The target is eukaryotic diphthamide biosynthesis protein 3: MGLSYYDEIELEDMEFDEAKQVFHYPCPCGDRFEITPAQLRDEEDIARCPSCTLIIRIIYDPLDLE

The starting antibody Fv, numbered sequentially along each chain: VH: QVQLVQSGAEVKKPGASVKVSCKAFGYTFTRYLLHWVRQAPGQGLEWVGWILEAFDMTRYAQKFQGRVTMTRDTSISTAYMELSRLRSDDTAVYYCARNKGGTPTGMASWGQGTMVTVSS VL: DIQMTQSPSSVSASVGDRVTIACQASQYVRYFLNWYQQRPGKAPQLLIYKASRLASGVPSRFSGSGSGTDFTLTINSLQPEDFATYYCQQTYNLPYTFGGGTKLEIK

Here is the predicted structure of the unmutated complex.
């Protein structure tokens, strides 16, 4: 993987928004990194900030998504 | 060991600008948030902003927008904070400080501080 | 902006005492709360990050607790070198804000 991510974060360190069905983590730009359970189930492990170009890699056990 | 060494004290008149430097030793300079924090005499700590070179990003506290510019020269591992249109209430010690890690966490390494005095 | 309120603003204590310093955020910050120690004439030093994690080299007599909006720094068995000013800081939302400080003085 040649992506230049800002950090690596364990999934349990993200905060889950039940209403929006999205995991959040604070971005230094002032917004939040986002990734959904559907994305993780599709083996996507990059959370993106909607307001800037920063990305983080998510460390998770696929079994925790069942 | 991480070490941040700042430029020396400055005395300025109101309306002038000041540029403080912060040279980094012992770590990869570009991938950590480098914060600037100031402390007026006898007062608490105030976050001014940060620079993140690897991603070409800066962020400033709203009260400094338009007066502060944070830059860096990676060839000499040095960051700069320039504050313009100085006023007497800008008198403070200015610190650079590096984040502990990549996440928005604590500032683990601090420079020794640079006293900036603004007086007529 | 998230305001950080520390209490008390100062406290007098003796070597060997247990001291507790409170920090309250005006909005939810989860555990993105740090504590710093500043000795007179020196730069601040990180004591605690993520509410409860000791920074490198910090003695175990320091501990942090809390989440959400209410946080506590505890110093067990005060030592002479612990007399300083303590600041909390949130890093959940910009601008990152510090509390007003708590000055710990020798009695």
């Amino acid at each position: 993987m040649g992506l230049s991510y800002y950090d690596e974060i364990e999934l349990e360190d993200m905060e889950f928004d039940e209403a929006k069905q999205v995991f959040h983590y604070p971005c230094p730009c002032g917004d939040r990194f986002e990734i959904t359970p559907a994305q993780l189930r599709d083996e996507e492990d990059i959370a993106r900030c909607p307001s800037c170009t920063l990305i983080i890699r998510i460390i998770y056990d696929p079994l925790d998504l069942e | 060991q991480v070490q941040l060494v700042q430029s020396g004290a400055e005395v300025k008149k109101p309306g002038a600008s000041v540029k403080v430097s912060c040279k980094a030793f012992g770590y990869t300079f570009t991938r950590y948030l480098l914060h600037w924090v100031r402390q007026a005499p006898g007062q608490g700590l105030e976050w001014v902003g940060w620079i993140l070179e690897a991603f070409d990003m800066t962020r400033y506290a709203q009260k400094f927008q338009g007066r502060v510019t944070m830059t860096r020269d990676t060839s000499i591992s040095t960051a700069y904070m320039e504050l313009s249109r100085l006023r007497s209430d800008d008198t403070a010690v200015y610190y650079c400080a590096r984040n502990k890690g990549g996440t928005p966490t604590g500032m683990a390494s601090w420079g020794q501080g640079t006293m900036v005095t603004v007086s007529s | 902006d998230i305001q950080m309120t520390q209490s008390p603003s100062s406290v007098s204590a003796s070597v060997g005492d247990r001291v507790t310093i409170a920090c309250q955020a005006s909005q939810y910050v989860r555990y993105f709360l740090n504590w710093y120690q500043q000795r007179p004439g020196k730069a601040p030093q990180l004591l605690i990050y993520k509410a409860s994690r000791l920074a490198s080299g910090v003695p175990s007599r320091f501990s942090g607790s809390g989440s959400g909006t209410d946080f506590t720094l505890t110093i067990n068995s005060l030592q002479p070198e612990d007399f300083a000013t303590y600041y909390c800081q949130q890093t959940y939302n910009l601008p990152y804000t510090f509390g007003g400080g708590t000055k710990l003085e020798i009695k």

All structures and effects here are computed predictions, with no laboratory measurement behind them.

The first mutant changes R to K at heavy position 31 and G to P at heavy position 102. The arginine hydrogen-bonds to the backbone of target Y5, and the glycine backbone to target Y6. Placed in the starting design, our incumbent, the pair leaves predicted binding about where it was. Heavy K31 only grazes target Y5 and Y6, while heavy P102 rests against target Y6 and D7, so new packing may offset the lost bonds.

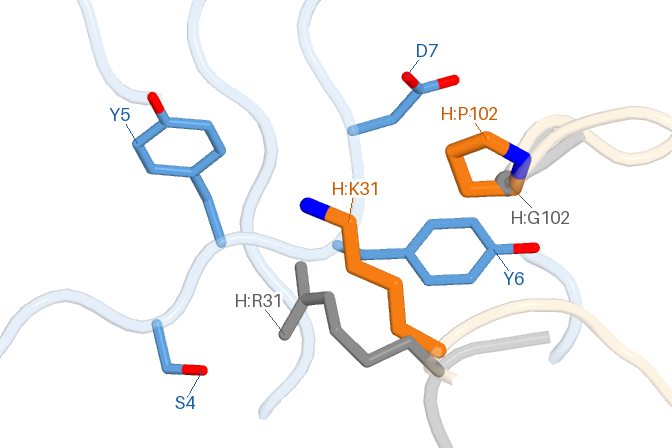
Heavy R to K at 31 and G to P at 102 beside target S4 to D7, with old side chains gray, new ones orange and target residues blue. In every panel, a dashed line is a polar contact in that particular model; the text follows the consensus of the predictions, so the two can differ.

Next come L to F at heavy position 52 and K to S at light position 50. The leucine lies against target Y6 and L54, and the lysine brushes target Y25. Scoring places this mutant far below the incumbent. No reliable bound arrangement emerges; perhaps the ring is too bulky for the leucine's space, though the light change could also matter.

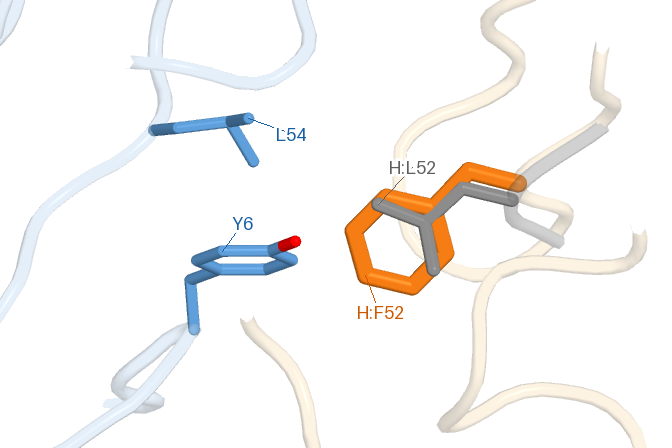
Heavy L to F at 52, with target Y6 and L54.

The same leucine now changes, L to W at heavy position 52, along with N to R at light position 93, whose asparagine hydrogen-bonds to target R32. These changes are expected to weaken binding greatly. The complex cannot be modelled with confidence, but crowding by tryptophan and repulsion between arginines are both plausible.

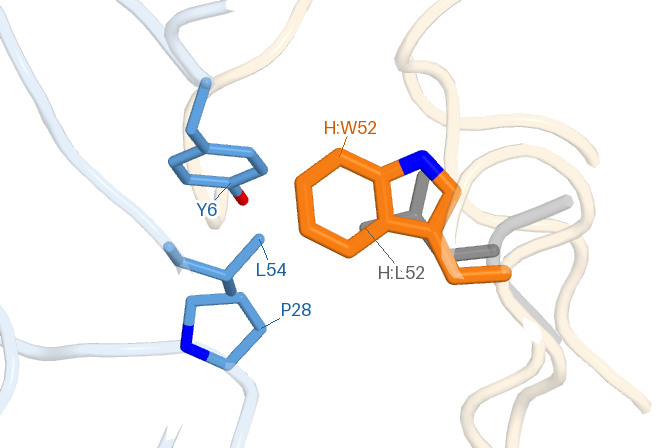
Heavy L to W at 52, with target Y6, P28 and L54.

Consider L to F at heavy position 52, R to Y at heavy position 59 and Y to N at light position 92. Besides the leucine's packing, this involves the arginine's bond to the backbone of target C29 and the tyrosine's contacts with target E15, P26 and R32. Relative to the incumbent, predicted affinity is sharply lowered. With the geometry uncertain and several contact sites altered, no single cause can be named.

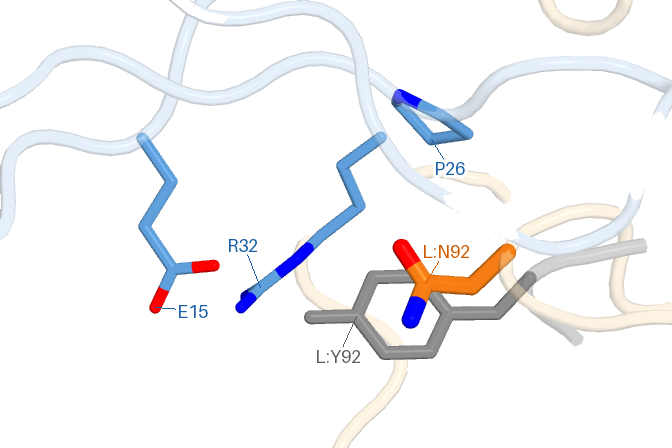
Light Y to N at 92, with target E15, P26 and R32.

Now take W to Y at heavy position 50 and R to K at light position 30. The tryptophan touches target P28 and bonds to its backbone; the arginine bonds to the backbone of target D13 and lies along E15. In the incumbent, these changes shift predicted binding unfavorably. The new contacts are unresolved, although shorter side chains might fail to reach those backbones.

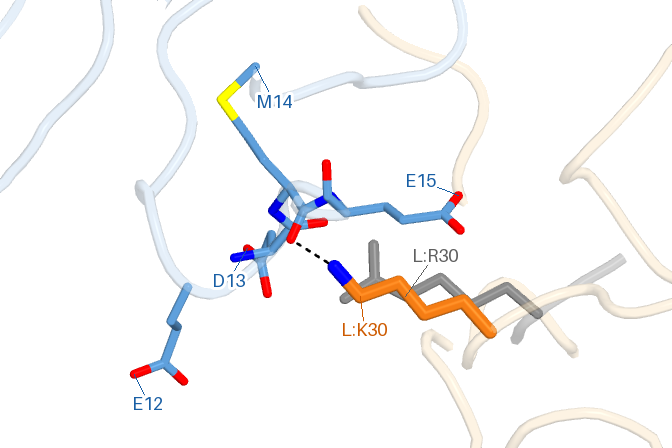
Light R to K at 30, with target E12 to E15.

Another mutant combines W to L at heavy position 50, G to P at heavy position 102 and Y to F at light position 31. The old residues hydrogen-bond to target P28, Y6 and D13, respectively. Scoring places it above the incumbent, and all three changes are carried forward.

Heavy L50 only grazes target P28, heavy P102 packs against target Y6 and D7, and light F31 against target D13. Elsewhere, light R53 gains a salt bridge to target D13 and heavy T103 a hydrogen bond to target D7, while heavy R31 loses its bond to target Y5. Better engagement of the two aspartates may explain the gain, but no change can be credited alone.

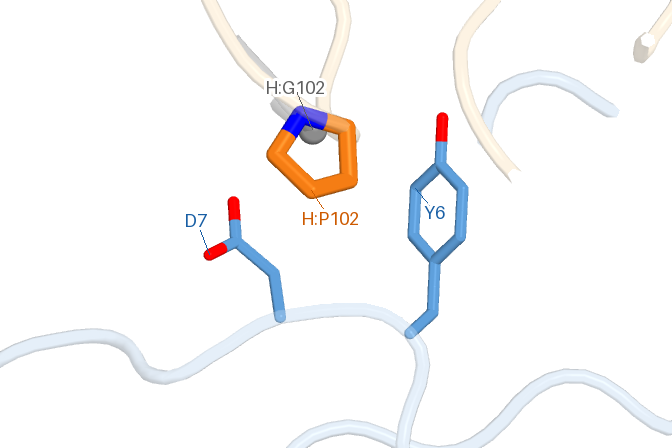
Heavy G to P at 102, with target Y6 and D7.

We turn to R to Y at heavy position 31 and L to F at heavy position 33. The arginine now skims target Y5 and Y6, and the leucine contacts target P28. The pair is expected to leave binding about as is, and is not kept. Heavy Y31 meets target Y6 and L54, and heavy F33 retains target P28. However, heavy L52 loses target Y6 and heavy M57 loses target P28, suggesting that packing is merely redistributed.

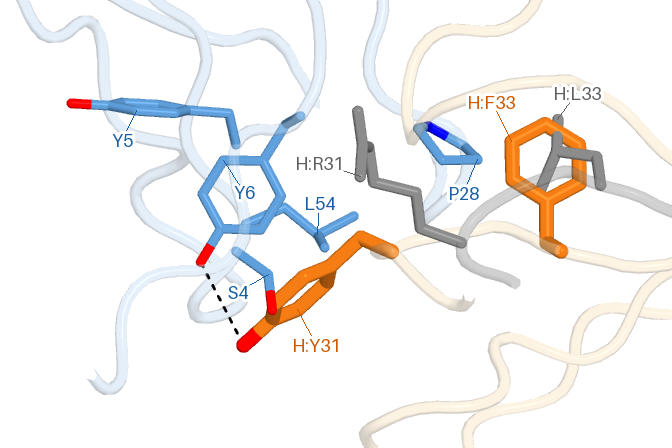
Heavy R to Y at 31 and L to F at 33, with target Y5, Y6, P28 and L54.

Consider Y to I at light position 28, which lightly touches target E15, and L to W at light position 94, which sits on target G30. Modelled affinity falls far below the incumbent's. Light I28 makes no lasting contact, and although light W94 bonds to the backbone of target C29, light N93 loses its bond to target R32. The large ring may displace its neighbors.

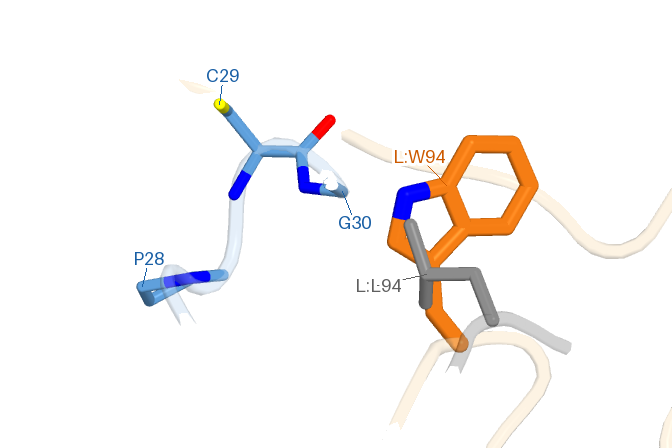
Light L to W at 94, with target P28, C29 and G30.

Three heavy-chain changes follow: L to N at position 33, R to G at position 59 and T to S at position 103. The leucine contacts target P28, the arginine target C29, and the threonine target Y6, D7 and Y25. Together they shift predicted binding very unfavorably. No dependable complex results, plausibly because so much packing surface is removed at once.

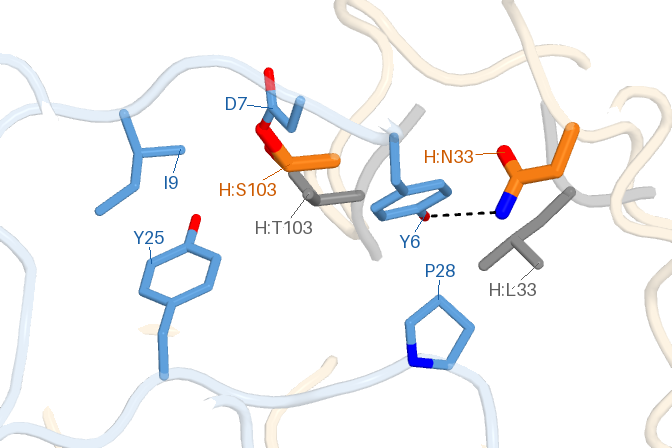
Heavy T to S at 103 and L to N at 33, with target Y6, D7, I9, Y25 and P28.

The next mutant has T to I at heavy position 58, which lacks a stable target contact, and P to L at heavy position 102, which packs against target Y6 and D7. Scoring places it about level with the incumbent, which stays. Heavy I58 remains unengaged, while heavy L102 keeps the packing and makes backbone bonds to both partners. Proline therefore seems not to be essential here.

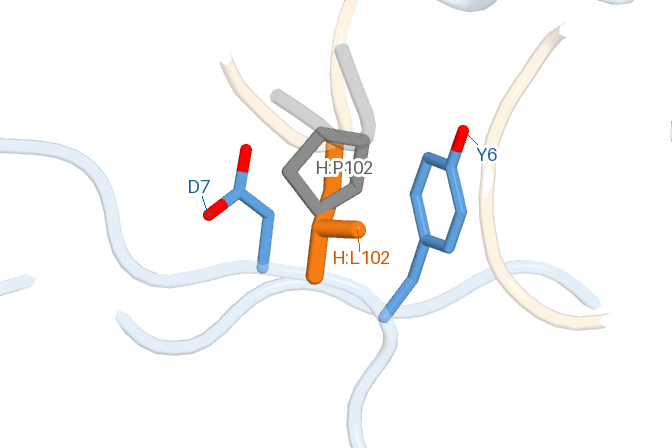
Heavy P to L at 102, with target Y6 and D7.

Take R to K at light position 30 with Y to K at light position 92. The arginine bonds to the backbone of target E12, D13 and M14, and the tyrosine engages target E15 and R32. These changes are expected to weaken binding. Light K30 misses target D13, and light K92 forms a salt bridge with target E15 but releases target R32, as does light N93. The added charge pair apparently cannot repay these losses.

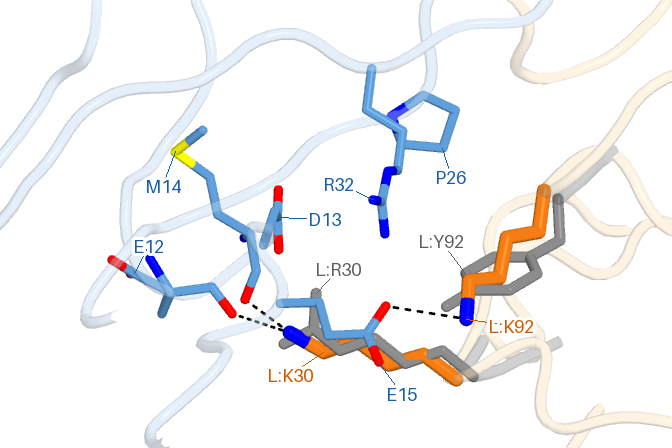
Light R to K at 30 and Y to K at 92, with target E12 to E15, P26 and R32.

Consider R to K at heavy position 31, which skims target Y5 and Y6, with A to H at light position 55, which has no steady partner. Relative to the incumbent, predicted affinity is raised, and both changes are kept. Heavy K31 just grazes target Y6 and light H55 stays unengaged, so the contacts do not explain the gain.

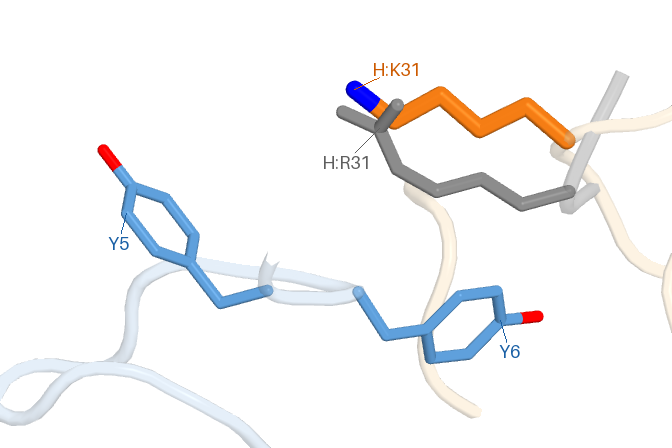
Heavy R to K at 31, with target Y5 and Y6.

Next are F to R at light position 32 and L to F at light position 94. The phenylalanine lies on target Y25 and P26, and the leucine on target G30. Placed in the incumbent, the pair shifts computed binding strongly for the worse. The binder's placement is uncertain; a charge against those rings or extra bulk against the glycine could be responsible.

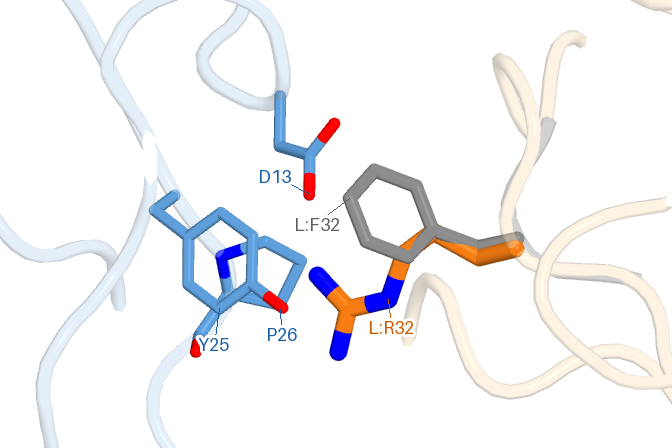
Light F to R at 32, overlaid on the earlier design's pose, with target D13, Y25 and P26.

Two arginines change next, R to Y at heavy position 59 and R to W at light position 53. The first bonds to the backbone of target C29, and the second pairs with target D13. Scoring puts this mutant far below the incumbent. Heavy Y59 scarcely reaches target C29, and light W53 finds no stable partner. The aromatic rings seem unable to replace arginine's polar interactions.

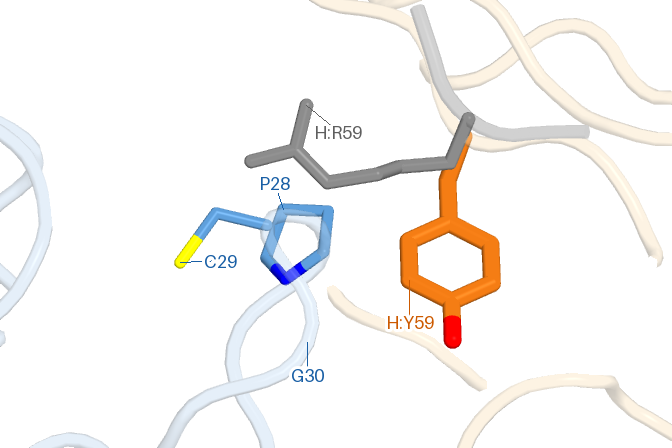
Heavy R to Y at 59, with target P28, C29 and G30.

Now take Y to L at light position 92, which bonds to target E15 and R32, and L to V at light position 94, which covers target G30. The pair is expected to weaken binding greatly. No trustworthy structure is available, but leucine lacks tyrosine's hydroxyl, and valine may be too short to reach the glycine.

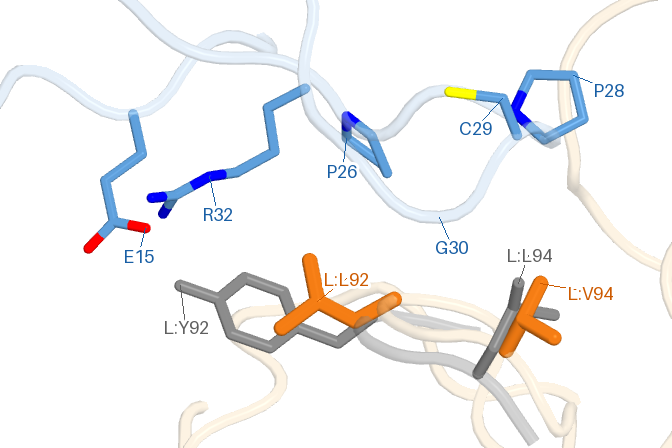
Light Y to L at 92 and L to V at 94, with target E15, P26, G30 and R32.

Consider T to H at heavy position 103 and R to H at light position 53. The threonine bonds to target D7 and packs against Y6 and Y25, while the arginine pairs with target D13. Predicted affinity is lowered relative to the incumbent. Heavy H103 keeps a bond to target D7 without the packing, and light H53 loses the salt bridge. Either loss could contribute.

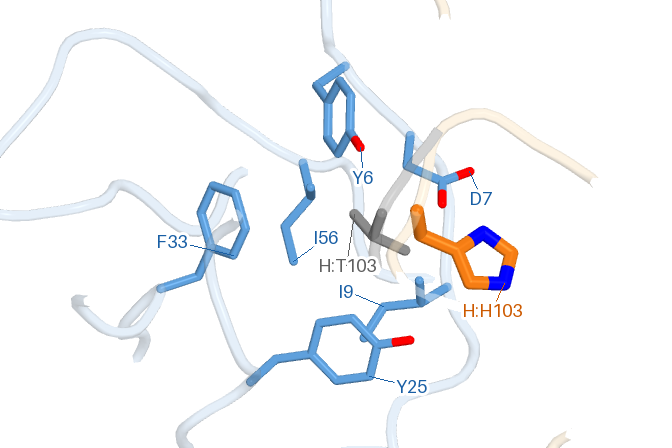
Heavy T to H at 103, with target Y6, D7, I9 and Y25.

Another mutant carries N to D at heavy position 99, which has no stable target contact, and P to M at heavy position 104, which rests on target P26 and P28. These changes shift predicted binding favorably, and the mutant becomes the incumbent. Heavy D99 stays unengaged and heavy M104 packs against target P26, while heavy P102 and T103 lose backbone bonds to target Y6 and D7. The loop may settle differently, but these contacts alone do not explain the gain.

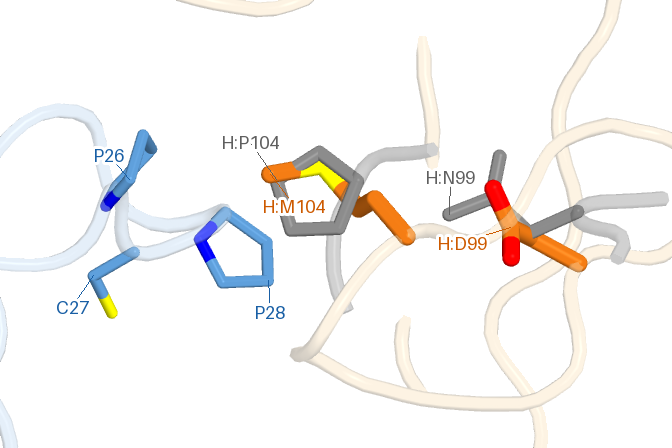
Heavy P to M at 104 and N to D at 99, with target P26, C27 and P28.

In the same loop, take G to V at heavy position 101 and T to H at heavy position 103. The glycine brushes target D7, and the threonine now engages target D7, I9 and Y25. Scoring places the mutant below the incumbent. Heavy V101 only grazes target Y6 and D7, and heavy H103 bonds instead to the backbone of target E8. Again histidine loses the packing, suggesting that compact threonine fits better.

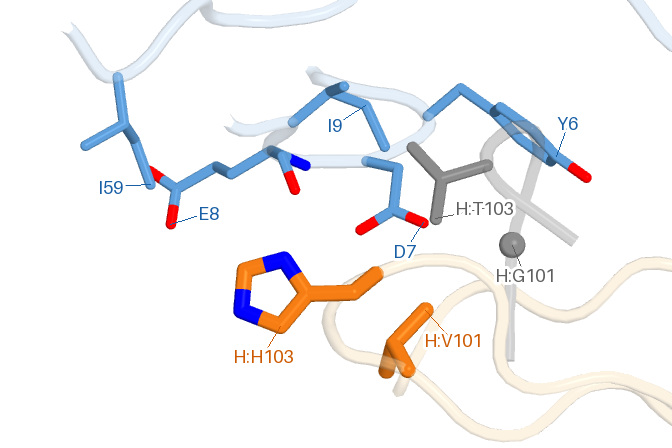
Heavy T to H at 103 and G to V at 101, with the old binder overlaid on the new pose beside target Y6 to I9.

The best design overall is predicted to bind far better than the start, with a confidently modelled interface. It carries heavy K31, L50, D99, P102 and M104, and light F31 and H55: VH: QVQLVQSGAEVKKPGASVKVSCKAFGYTFTKYLLHWVRQAPGQGLEWVGLILEAFDMTRYAQKFQGRVTMTRDTSISTAYMELSRLRSDDTAVYYCARDKGPTMTGMASWGQGTMVTVSS VL: DIQMTQSPSSVSASVGDRVTIACQASQYVRFFLNWYQQRPGKAPQLLIYKASRLHSGVPSRFSGSGSGTDFTLTINSLQPEDFATYYCQQTYNLPYTFGGGTKLEIK

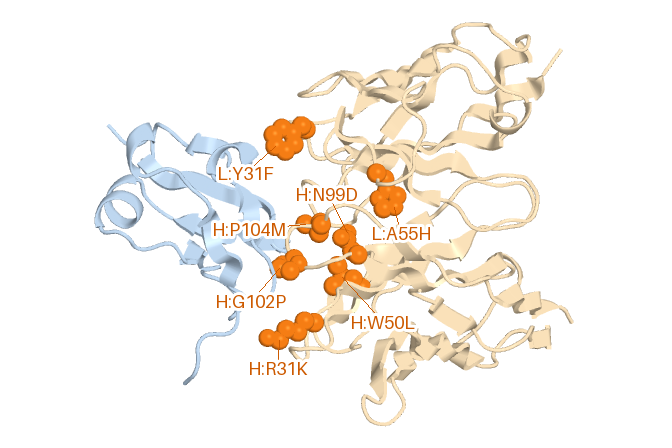
The final complex, with the target pale blue, the binder pale orange and side chains that differ from the start as orange spheres.

The predictions favor a heavy chain that offers nonpolar surface to target Y6, P26, P28 and L54, through heavy L33, L52, F55, M57, P102 and M104. Beside these, they favor a compact hydroxyl-bearing residue at heavy 103 for target D7, and arginine at heavy 59 for the backbone of target C29.

On the light chain, they favor long, positive side chains at 30, 50 and 53 around target D13, and hydrogen-bonding Y92 and N93 for target E15 and R32. Light F32 supplies a ring against target Y25 and P26, and light L94 a medium-sized aliphatic group against target G30.

The changes to avoid are aromatics at heavy 52 or light 94, histidine at heavy 103, a charge at light 32, and replacement of heavy R59 or light R30, R53 or Y92. Each appears only alongside other changes, so these cautions are inferences from predicted combinations.